The target was the YopX protein domain-containing protein from Helcococcus ovis: MNIILCLSKNKGFTFFNQRQSFDRNMIFDMIMHVNNRKLYISNYTKKLFDNLEINLENIFVLDKHNKEQIGEDDFIFIEKKEELIFFENAPKEIVVYNWNREYPTDYYFEFDFSDYLKIKEECIVGNSHEEITKIVYKK

The starting binder was a nanobody (VHH), numbered sequentially here rather than by an antibody scheme: EVQLVESGGGVVQPGGSLRLSCVASRITYPLLLMAWYRQTPGNQRDWLATISIVGMKVYADSVKGRFTVSRDNAKNTVYLQMNSLRPEDTALYYCRDEENDYWGQGTLVTVSS

Modelled complex:
Amino acid sequence: MNIILCLSKNKGFTFFNQRQSFDRNMIFDMIMHVNNRKLYISNYTKKLFDNLEINLENIFVLDKHNKEQIGEDDFIFIEKKEELIFFENAPKEIVVYNWNREYPTDYYFEFDFSDYLKIKEECIVGNSHEEITKIVYKK
Amino acid sequence: EVQLVESGGGVVQPGGSLRLSCVASRITYPLLLMAWYRQTPGNQRDWLATISIVGMKVYADSVKGRFTVSRDNAKNTVYLQMNSLRPEDTALYYCRDEENDYWGQGTLVTVSS
């Protein structure tokens, strides 16, 4: 299974245990990246997608009691530390969207990418962010 | 039911270091998400760091850059390396199985001059 997450420039993950930011163009890029594969999101993320009127057949809500349904090629979009529970094995692909801004932060994300190869790094023009950096890591 | 036992606490001078260990036993399921907390008298337990079974880590702002969480899955052990200790780090330190809400009994860390 594969992971998608957003980080601030200072590797911030949340502030007051809430997402630091969102961007419609970043979300659309994520949807296009996943393509026909399944995208799993939390109930917290589902509320955001509902407010943005995003409703696609390949988007599913995470269920901690049904983790086995998540396939090897599927994506999980992570916004909070509690959602890390869904990774029983190291992800095959890691997609990081960097806001390129320092946001107020209470929780900082860290991971050792030494077993991964950076296969893509590109800039995305956001709708509320001048530039978002997308990095794709693969095992 | 899992049993969590913390160790490695003690008395240390400001600026010193300690390494805490949390050994899990009676395990019938993978320990997917483990965390460290601390508590001072009269206060709620404060979350410090989380580590997933695959090595993804999240730190609280108060310990970022000073504390490092790690784990050895073969030994069912989670560690907290605490550097640059300050008197305000004096607390009872707990590990927790986040998925199943099991706690250890804690290990006391005292930082004083």
């Amino acid at each position: 299974m594969n992971i998608i997450l957003c980080l601030s420039k200072n590797k911030g993950f949340t502030f007051f245990n809430q997402r630091q930011s969102f961007d419609r163009n970043m979300i659309f890029d994520m949807i296009m990246h996943v393509n026909n594969r399944k995208l799993y999101i939390s109930n917290y993320t589902k509320k955001l997608f509902d407010n943005l009127e995003i409703n696609l057949e390949n988007i599913f809500v995470l269920d901690k009691h049904n983790k086995e349904q998540i396939g090897e090629d599927d994506f999980i979009f992570i916004e909070k530390k509690e959602e890390l529970i869904f990774f029983e094995n190291a992800p095959k692909e890691i997609v990081v969207y960097n806001w390129n801004r320092e946001y107020p932060t209470d929780y900082y994300f860290e991971f050792d990418f030494s077993d991964y190869l950076k296969i893509k790094e590109e800039c995305i023009v956001g709708n509320s962010h001048e530039e978002i950096t997308k990095i794709v890591y693969k095992k | 039911e899992v049993q969590l036992v913390e160790s490695g606490g003690g008395v240390v001078q400001p600026g010193g270091s300690l390494r805490l260990s949390c050994v899990a036993s009676r395990i019938t399921y993978p320990l997917l998400l483990m965390a460290w907390y601390r508590q001072t008298p009269g206060n709620q337990r404060d979350w410090l760091a989380t580590i997933s079974i695959v090595g993804m880590k999240v730190y609280a702002d108060s310990v970022k850059g000073r504390f490092t969480v790690s784990r050895d899955n073969a030994k069912n052990t989670v560690y907290l390396q605490m550097n640059s200790l300050r008197p305000e780090d004096t607390a009872l330190y707990y590990c927790r199985d986040e998925e199943n809400d099991y706690w250890g009994q804690g290990t006391l860390v005292t930082v004083s001059s």

The target's site joined a helix bearing Lys81, Leu84 and Ile85, the loop from Phe87 to Pro91, and a strand from Asp106 to Glu110. Binder Lys57, Tyr59 and Asp61 formed backbone hydrogen bonds with the strand, CDR2 also reached the loop, and CDR1 and CDR3 met the helix. All structures and binding effects were computed from modelled interfaces, not measured.

The first design, S52N, replaced a CDR2 serine that only grazed target Leu84. It ranked better and became the parent sequence. Asn52 lay against Leu84 and hydrogen-bonded to its backbone, suggesting that the longer amide reached a partner the hydroxyl could not.

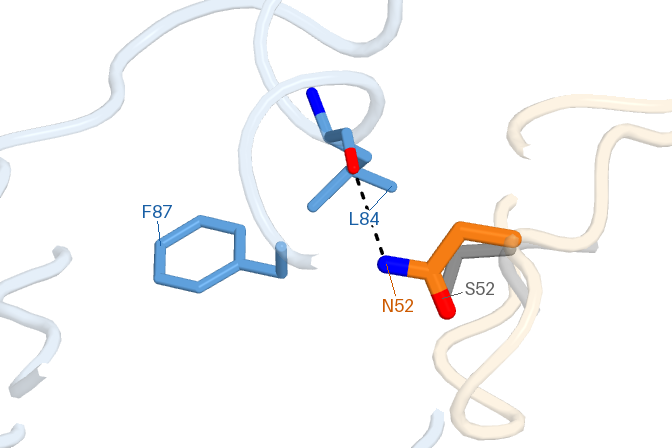
S52N beside target Leu84 and Phe87, with the old side chain gray, the new one orange and target residues blue. The close-ups each come from a single predicted structure, whose polar contacts are dashed; the description keeps to bonds found in a majority of the models.

V58L altered a CDR2 valine touching target Phe13, Lys81 and Tyr107. The modelled interaction got stronger, and the substitution was kept. Leucine retained those neighbors and added Leu84 and Phe109, probably filling the hydrophobic surface more completely, although binder Met56 lost touch with Leu84 and Pro91.

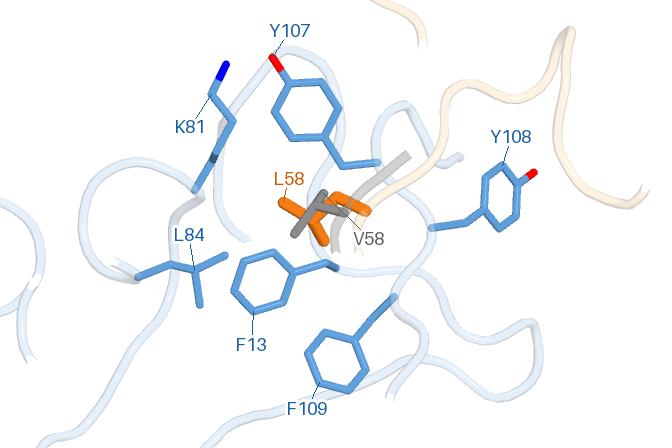
V58L among target Phe13, Lys81, Leu84, Tyr107 and Phe109.

In CDR1, L32H replaced a leucine resting on target Ile85 and Glu88. This design was inferior by the score and was dropped. Histidine merely brushed those residues and Lys67, so the polar ring apparently gave up useful packing.

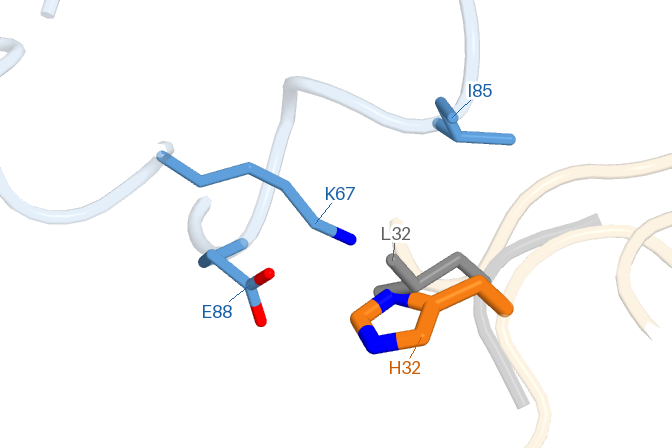
L32H near target Lys67, Ile85 and Glu88.

T50I+L58D changed CDR2 Thr50, which touched target Lys81, and Leu58, which lay in the patch around target Phe13 and Phe109. The calculation strongly disfavored the pair, and it was discarded. No reliable binding arrangement emerged. Burying a carboxylate among nonpolar groups was a plausible cause, though neither substitution was tested alone.

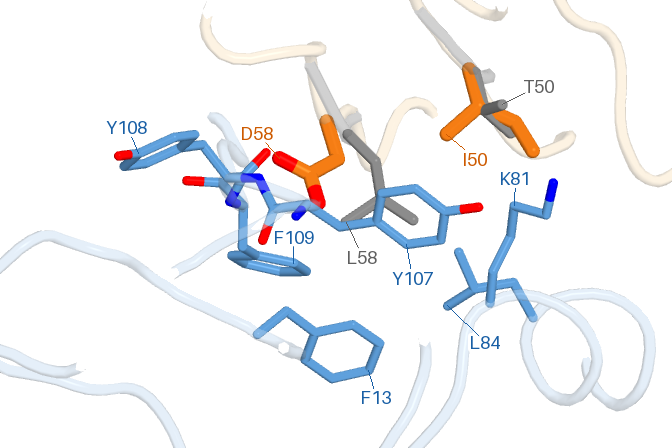
T50I+L58D laid onto the parent's pose, near target Phe13, Lys81, Tyr107 and Phe109.

E99N neutralized a CDR3 glutamate that formed a salt bridge with target Lys67 and touched Ile85. The ranking was essentially unchanged, and the parent sequence kept Glu99. Asparagine preserved the Ile85 contact without the bridge, which implied that this ion pair contributed little.

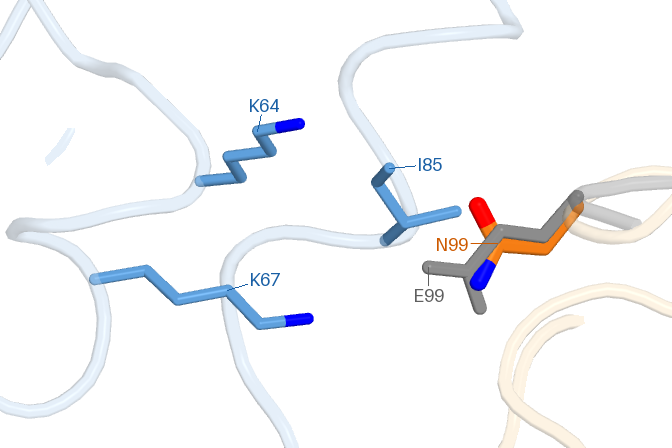
E99N with target Lys64, Lys67 and Ile85.

N52T+E99D exchanged the asparagine bonded to target Leu84 and shortened the glutamate paired with target Lys67. The design ranked worse and was set aside. Thr52 touched Leu84 without the hydrogen bond, while Asp99 only skimmed target Lys64 and Ile85. Since the salt bridge had seemed dispensable, the lost hydrogen bond was the likelier cause.

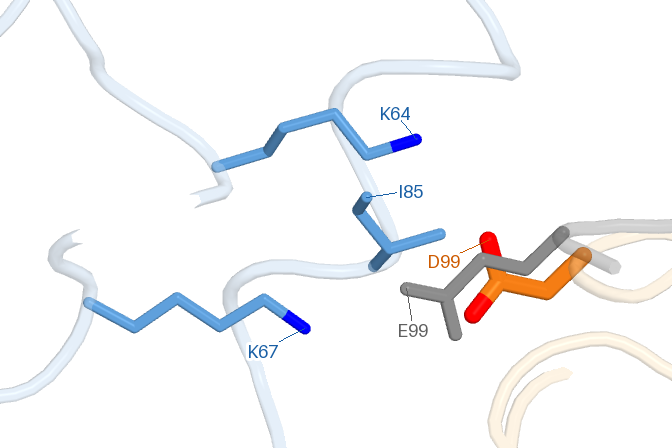
E99D with target Lys64, Lys67 and Ile85.

Y59W enlarged a CDR2 tyrosine that bonded to the backbone of target Tyr108 and both touched and hydrogen-bonded to Glu110. It was predicted to destabilize the complex, so tyrosine stayed. Tryptophan kept these interactions and added packing against Tyr108, leaving the decline unexplained by the contacts.

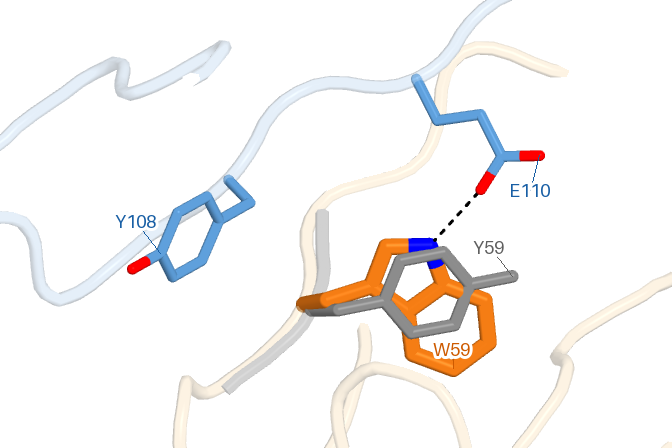
Y59W beside target Tyr108 and Glu110.

L58Q+Y59S replaced both the leucine facing the target's Phe13 patch and the tyrosine lying against target Glu110. The result ranked far worse and was not retained. The complex could not be modelled with confidence. A polar amide and a small serine may together have removed too much nonpolar surface along the strand.

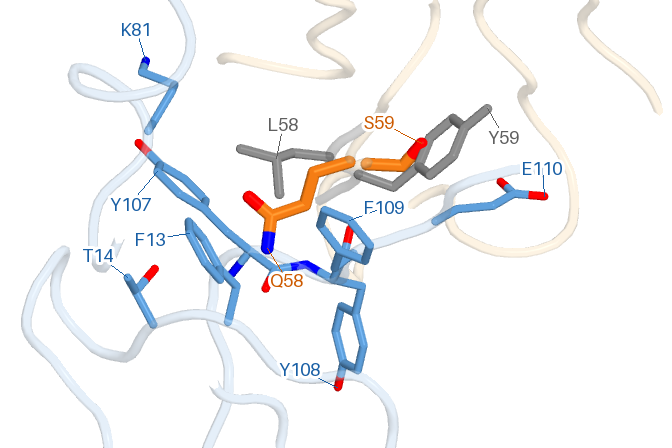
L58Q+Y59S laid onto the parent's pose, near target Phe13, Lys81 and Tyr107 through Glu110.

Also in CDR2, V54T+K57D altered a valine contacting target Phe87, Asn89 and Ala90, and a lysine lying against target Glu110, backbone bonded to backbone. Far inferior by the score, the pair was rejected. Its placement on the target was uncertain. Asp57 might have repelled Glu110, and Thr54 put a hydroxyl in place of a methyl group, but their effects could not be separated.

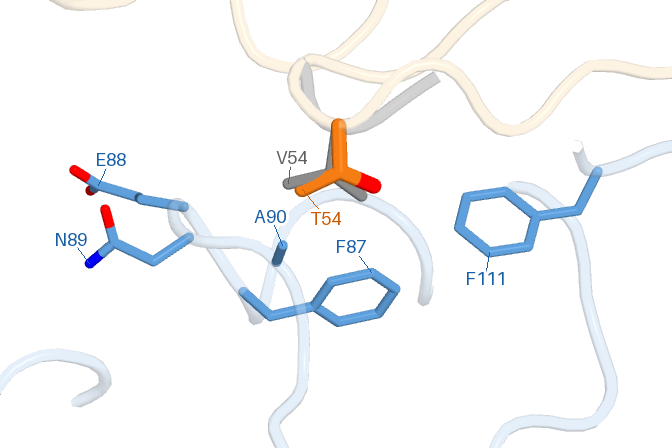
V54T laid onto the parent's pose, near target Phe87, Glu88, Asn89 and Ala90.

T50D+M56F changed the threonine beside target Lys81 and a CDR2 methionine touching target Phe87, Phe109 and Phe111. The pair was predicted to stabilize the complex, and both substitutions entered the parent sequence. Asp50 formed a salt bridge with Lys81. Phe56 kept the aromatic neighbors and also reached target Ile3, Ile78, Leu84, Pro91 and Ile94. Charge pairing and a better-filled hydrophobic pocket could each have contributed.

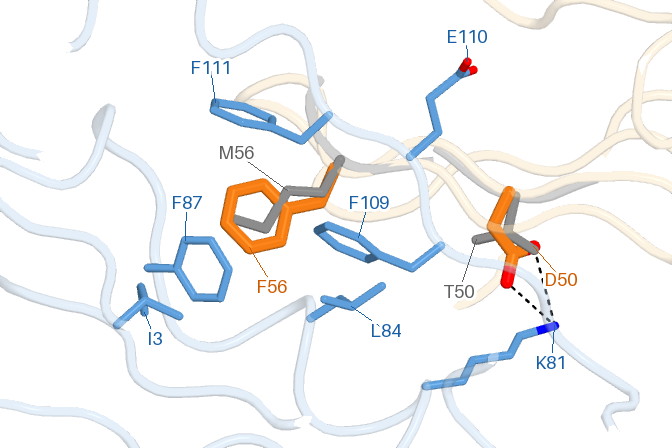
T50D+M56F among target Ile3, Lys81, Leu84, Phe87, Phe109 and Phe111.

N52L+L58V removed the amide bonded to target Leu84 and returned the leucine in the target's Phe13 patch to valine. The modelled interaction became much weaker, and the parent sequence stood. Leu52 touched Leu84 without a hydrogen bond, and Val58 reached only target Lys81 and Tyr107. Both earlier gains appeared to have been undone.

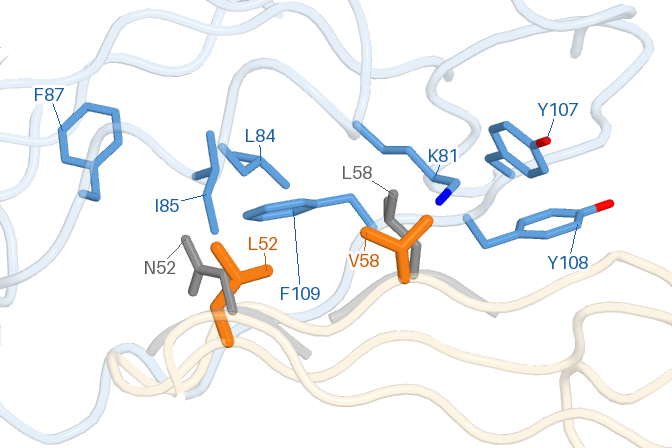
N52L+L58V near target Lys81, Leu84, Tyr107 and Phe109.

L32M+K57N replaced the leucine on target Ile85 and Glu88 and the lysine alongside target Glu110. This combination was heavily disfavored by the calculation and went no further. Without a dependable model of the complex, the cause remained open, although loss of positive charge near Glu110 was one possibility.

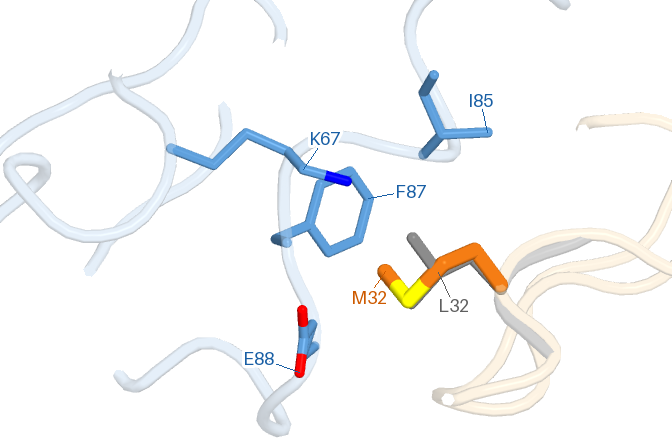
L32M laid onto the parent's pose, near target Lys67, Ile85 and Glu88.

L33H changed a CDR1 leucine seated against Lys81, Leu84 and Ile85 of the target helix. It ranked much worse, and leucine was retained. Histidine touched the same residues, while binder Asp50 lost its packing against Lys81. So small a shift hardly explained the outcome, but shielding a polar ring from water may have been costly.

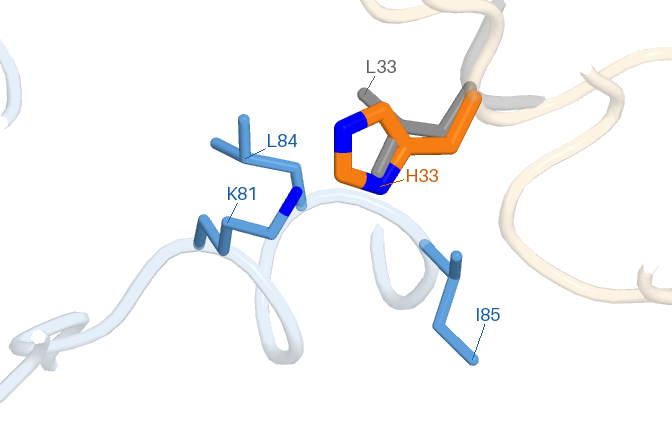
L33H against target Lys81, Leu84 and Ile85.

F56R put arginine in place of the ring occupying the pocket lined by target Phe87, Phe109 and Phe111. It was predicted to destabilize the complex greatly and was discarded. No trustworthy pose was found, consistent with the expense of burying a charge among hydrocarbon side chains.

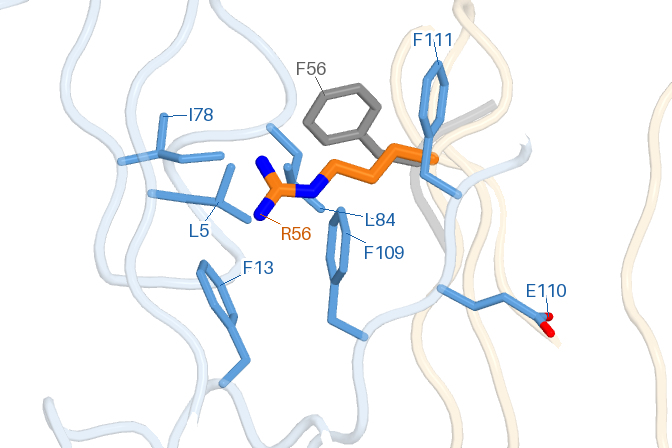
F56R laid onto the parent's pose, near target Ile78, Leu84, Phe109 and Phe111.

K57F exchanged the lysine next to target Glu110 for an aromatic residue. The design was far inferior by the score, so lysine remained. Phe57 preserved the backbone bond and the contact with Glu110, but binder Tyr59 lost its hydrogen bond to that glutamate. Every substitution tried at position 57 had removed a positive charge, suggesting an electrostatic role for lysine even though no salt bridge was seen.

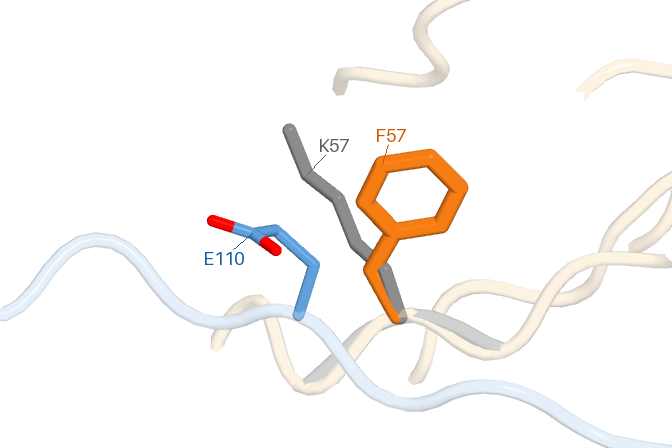
K57F beside target Glu110.

N52G deleted the side chain that touched target Leu84 and bonded to its backbone. The modelled interaction weakened sharply, and asparagine was kept. Glycine made no persistent target contact, and binder Leu33 and Asp50 lost packing against Lys81, as did Phe56 against Ile78. Asn52 may therefore have helped to position its neighbors, which a flexible glycine would do poorly.

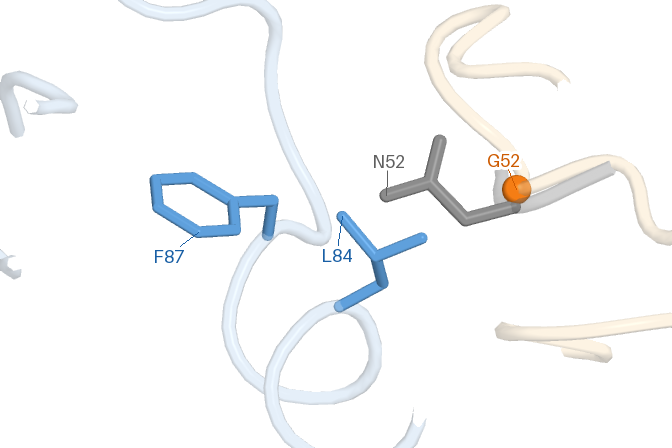
N52G beside target Leu84 and Phe87.

F56N placed a small amide where phenylalanine had spanned the target pocket, touching Ile3, Ile78, Ile94 and its aromatic lining. The calculation strongly disfavored it, and it was not adopted. The binder could not be placed reliably. As with arginine, polarity probably suited the pocket poorly, and asparagine would also have left much of it empty.

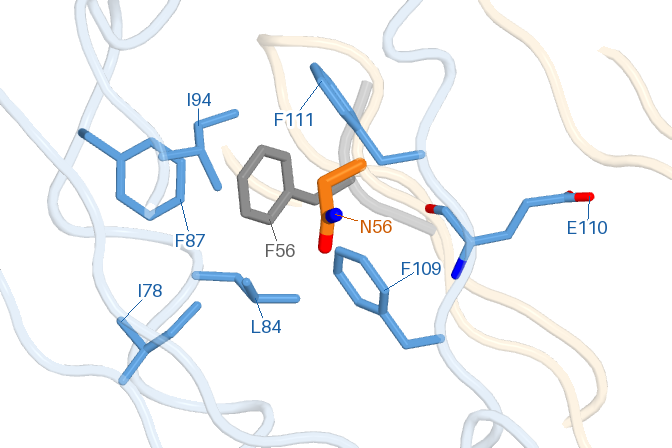
F56N laid onto the parent's pose, near target Ile78, Leu84, Phe87, Ile94, Phe109 and Phe111.

The best design carried T50D+S52N+M56F+V58L, ranked far better than the starting nanobody and had a confidently predicted interface: EVQLVESGGGVVQPGGSLRLSCVASRITYPLLLMAWYRQTPGNQRDWLADINIVGFKLYADSVKGRFTVSRDNAKNTVYLQMNSLRPEDTALYYCRDEENDYWGQGTLVTVSS

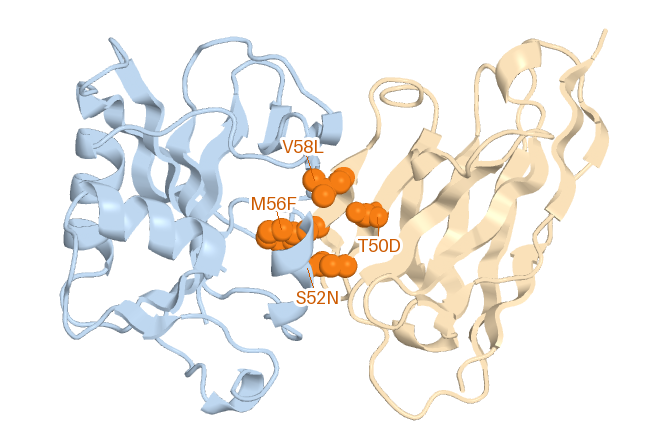
The whole final complex, with the target pale blue, the binder pale orange and the substituted side chains as orange spheres.

The predictions favored an interface carried mainly by CDR2. Its core was hydrophobic, with phenylalanine at binder position 56 filling the pocket around target Phe87, Phe109 and Phe111, and leucine at 58 reaching across target Phe13, Leu84 and Tyr107. Polar groups were favored where they had a partner: asparagine at 52 for the backbone of target Leu84, and aspartate at 50 for target Lys81, although Asp50 was introduced only together with Phe56. Binder Lys57 and Tyr59 were preferred along the target strand at Tyr108 and Glu110, and leucines at 32 and 33 against the helix. The charge at binder position 99 appeared optional.

The calculation disfavored designs with polar or charged residues at binder positions 56 or 58, histidine at 32 or 33, tryptophan at 59, or loss of Lys57 or the Asn52 amide. Overall, it preferred nonpolar side chains large enough to fill the target's hydrophobic recesses, with the surrounding hydrogen bonds left intact.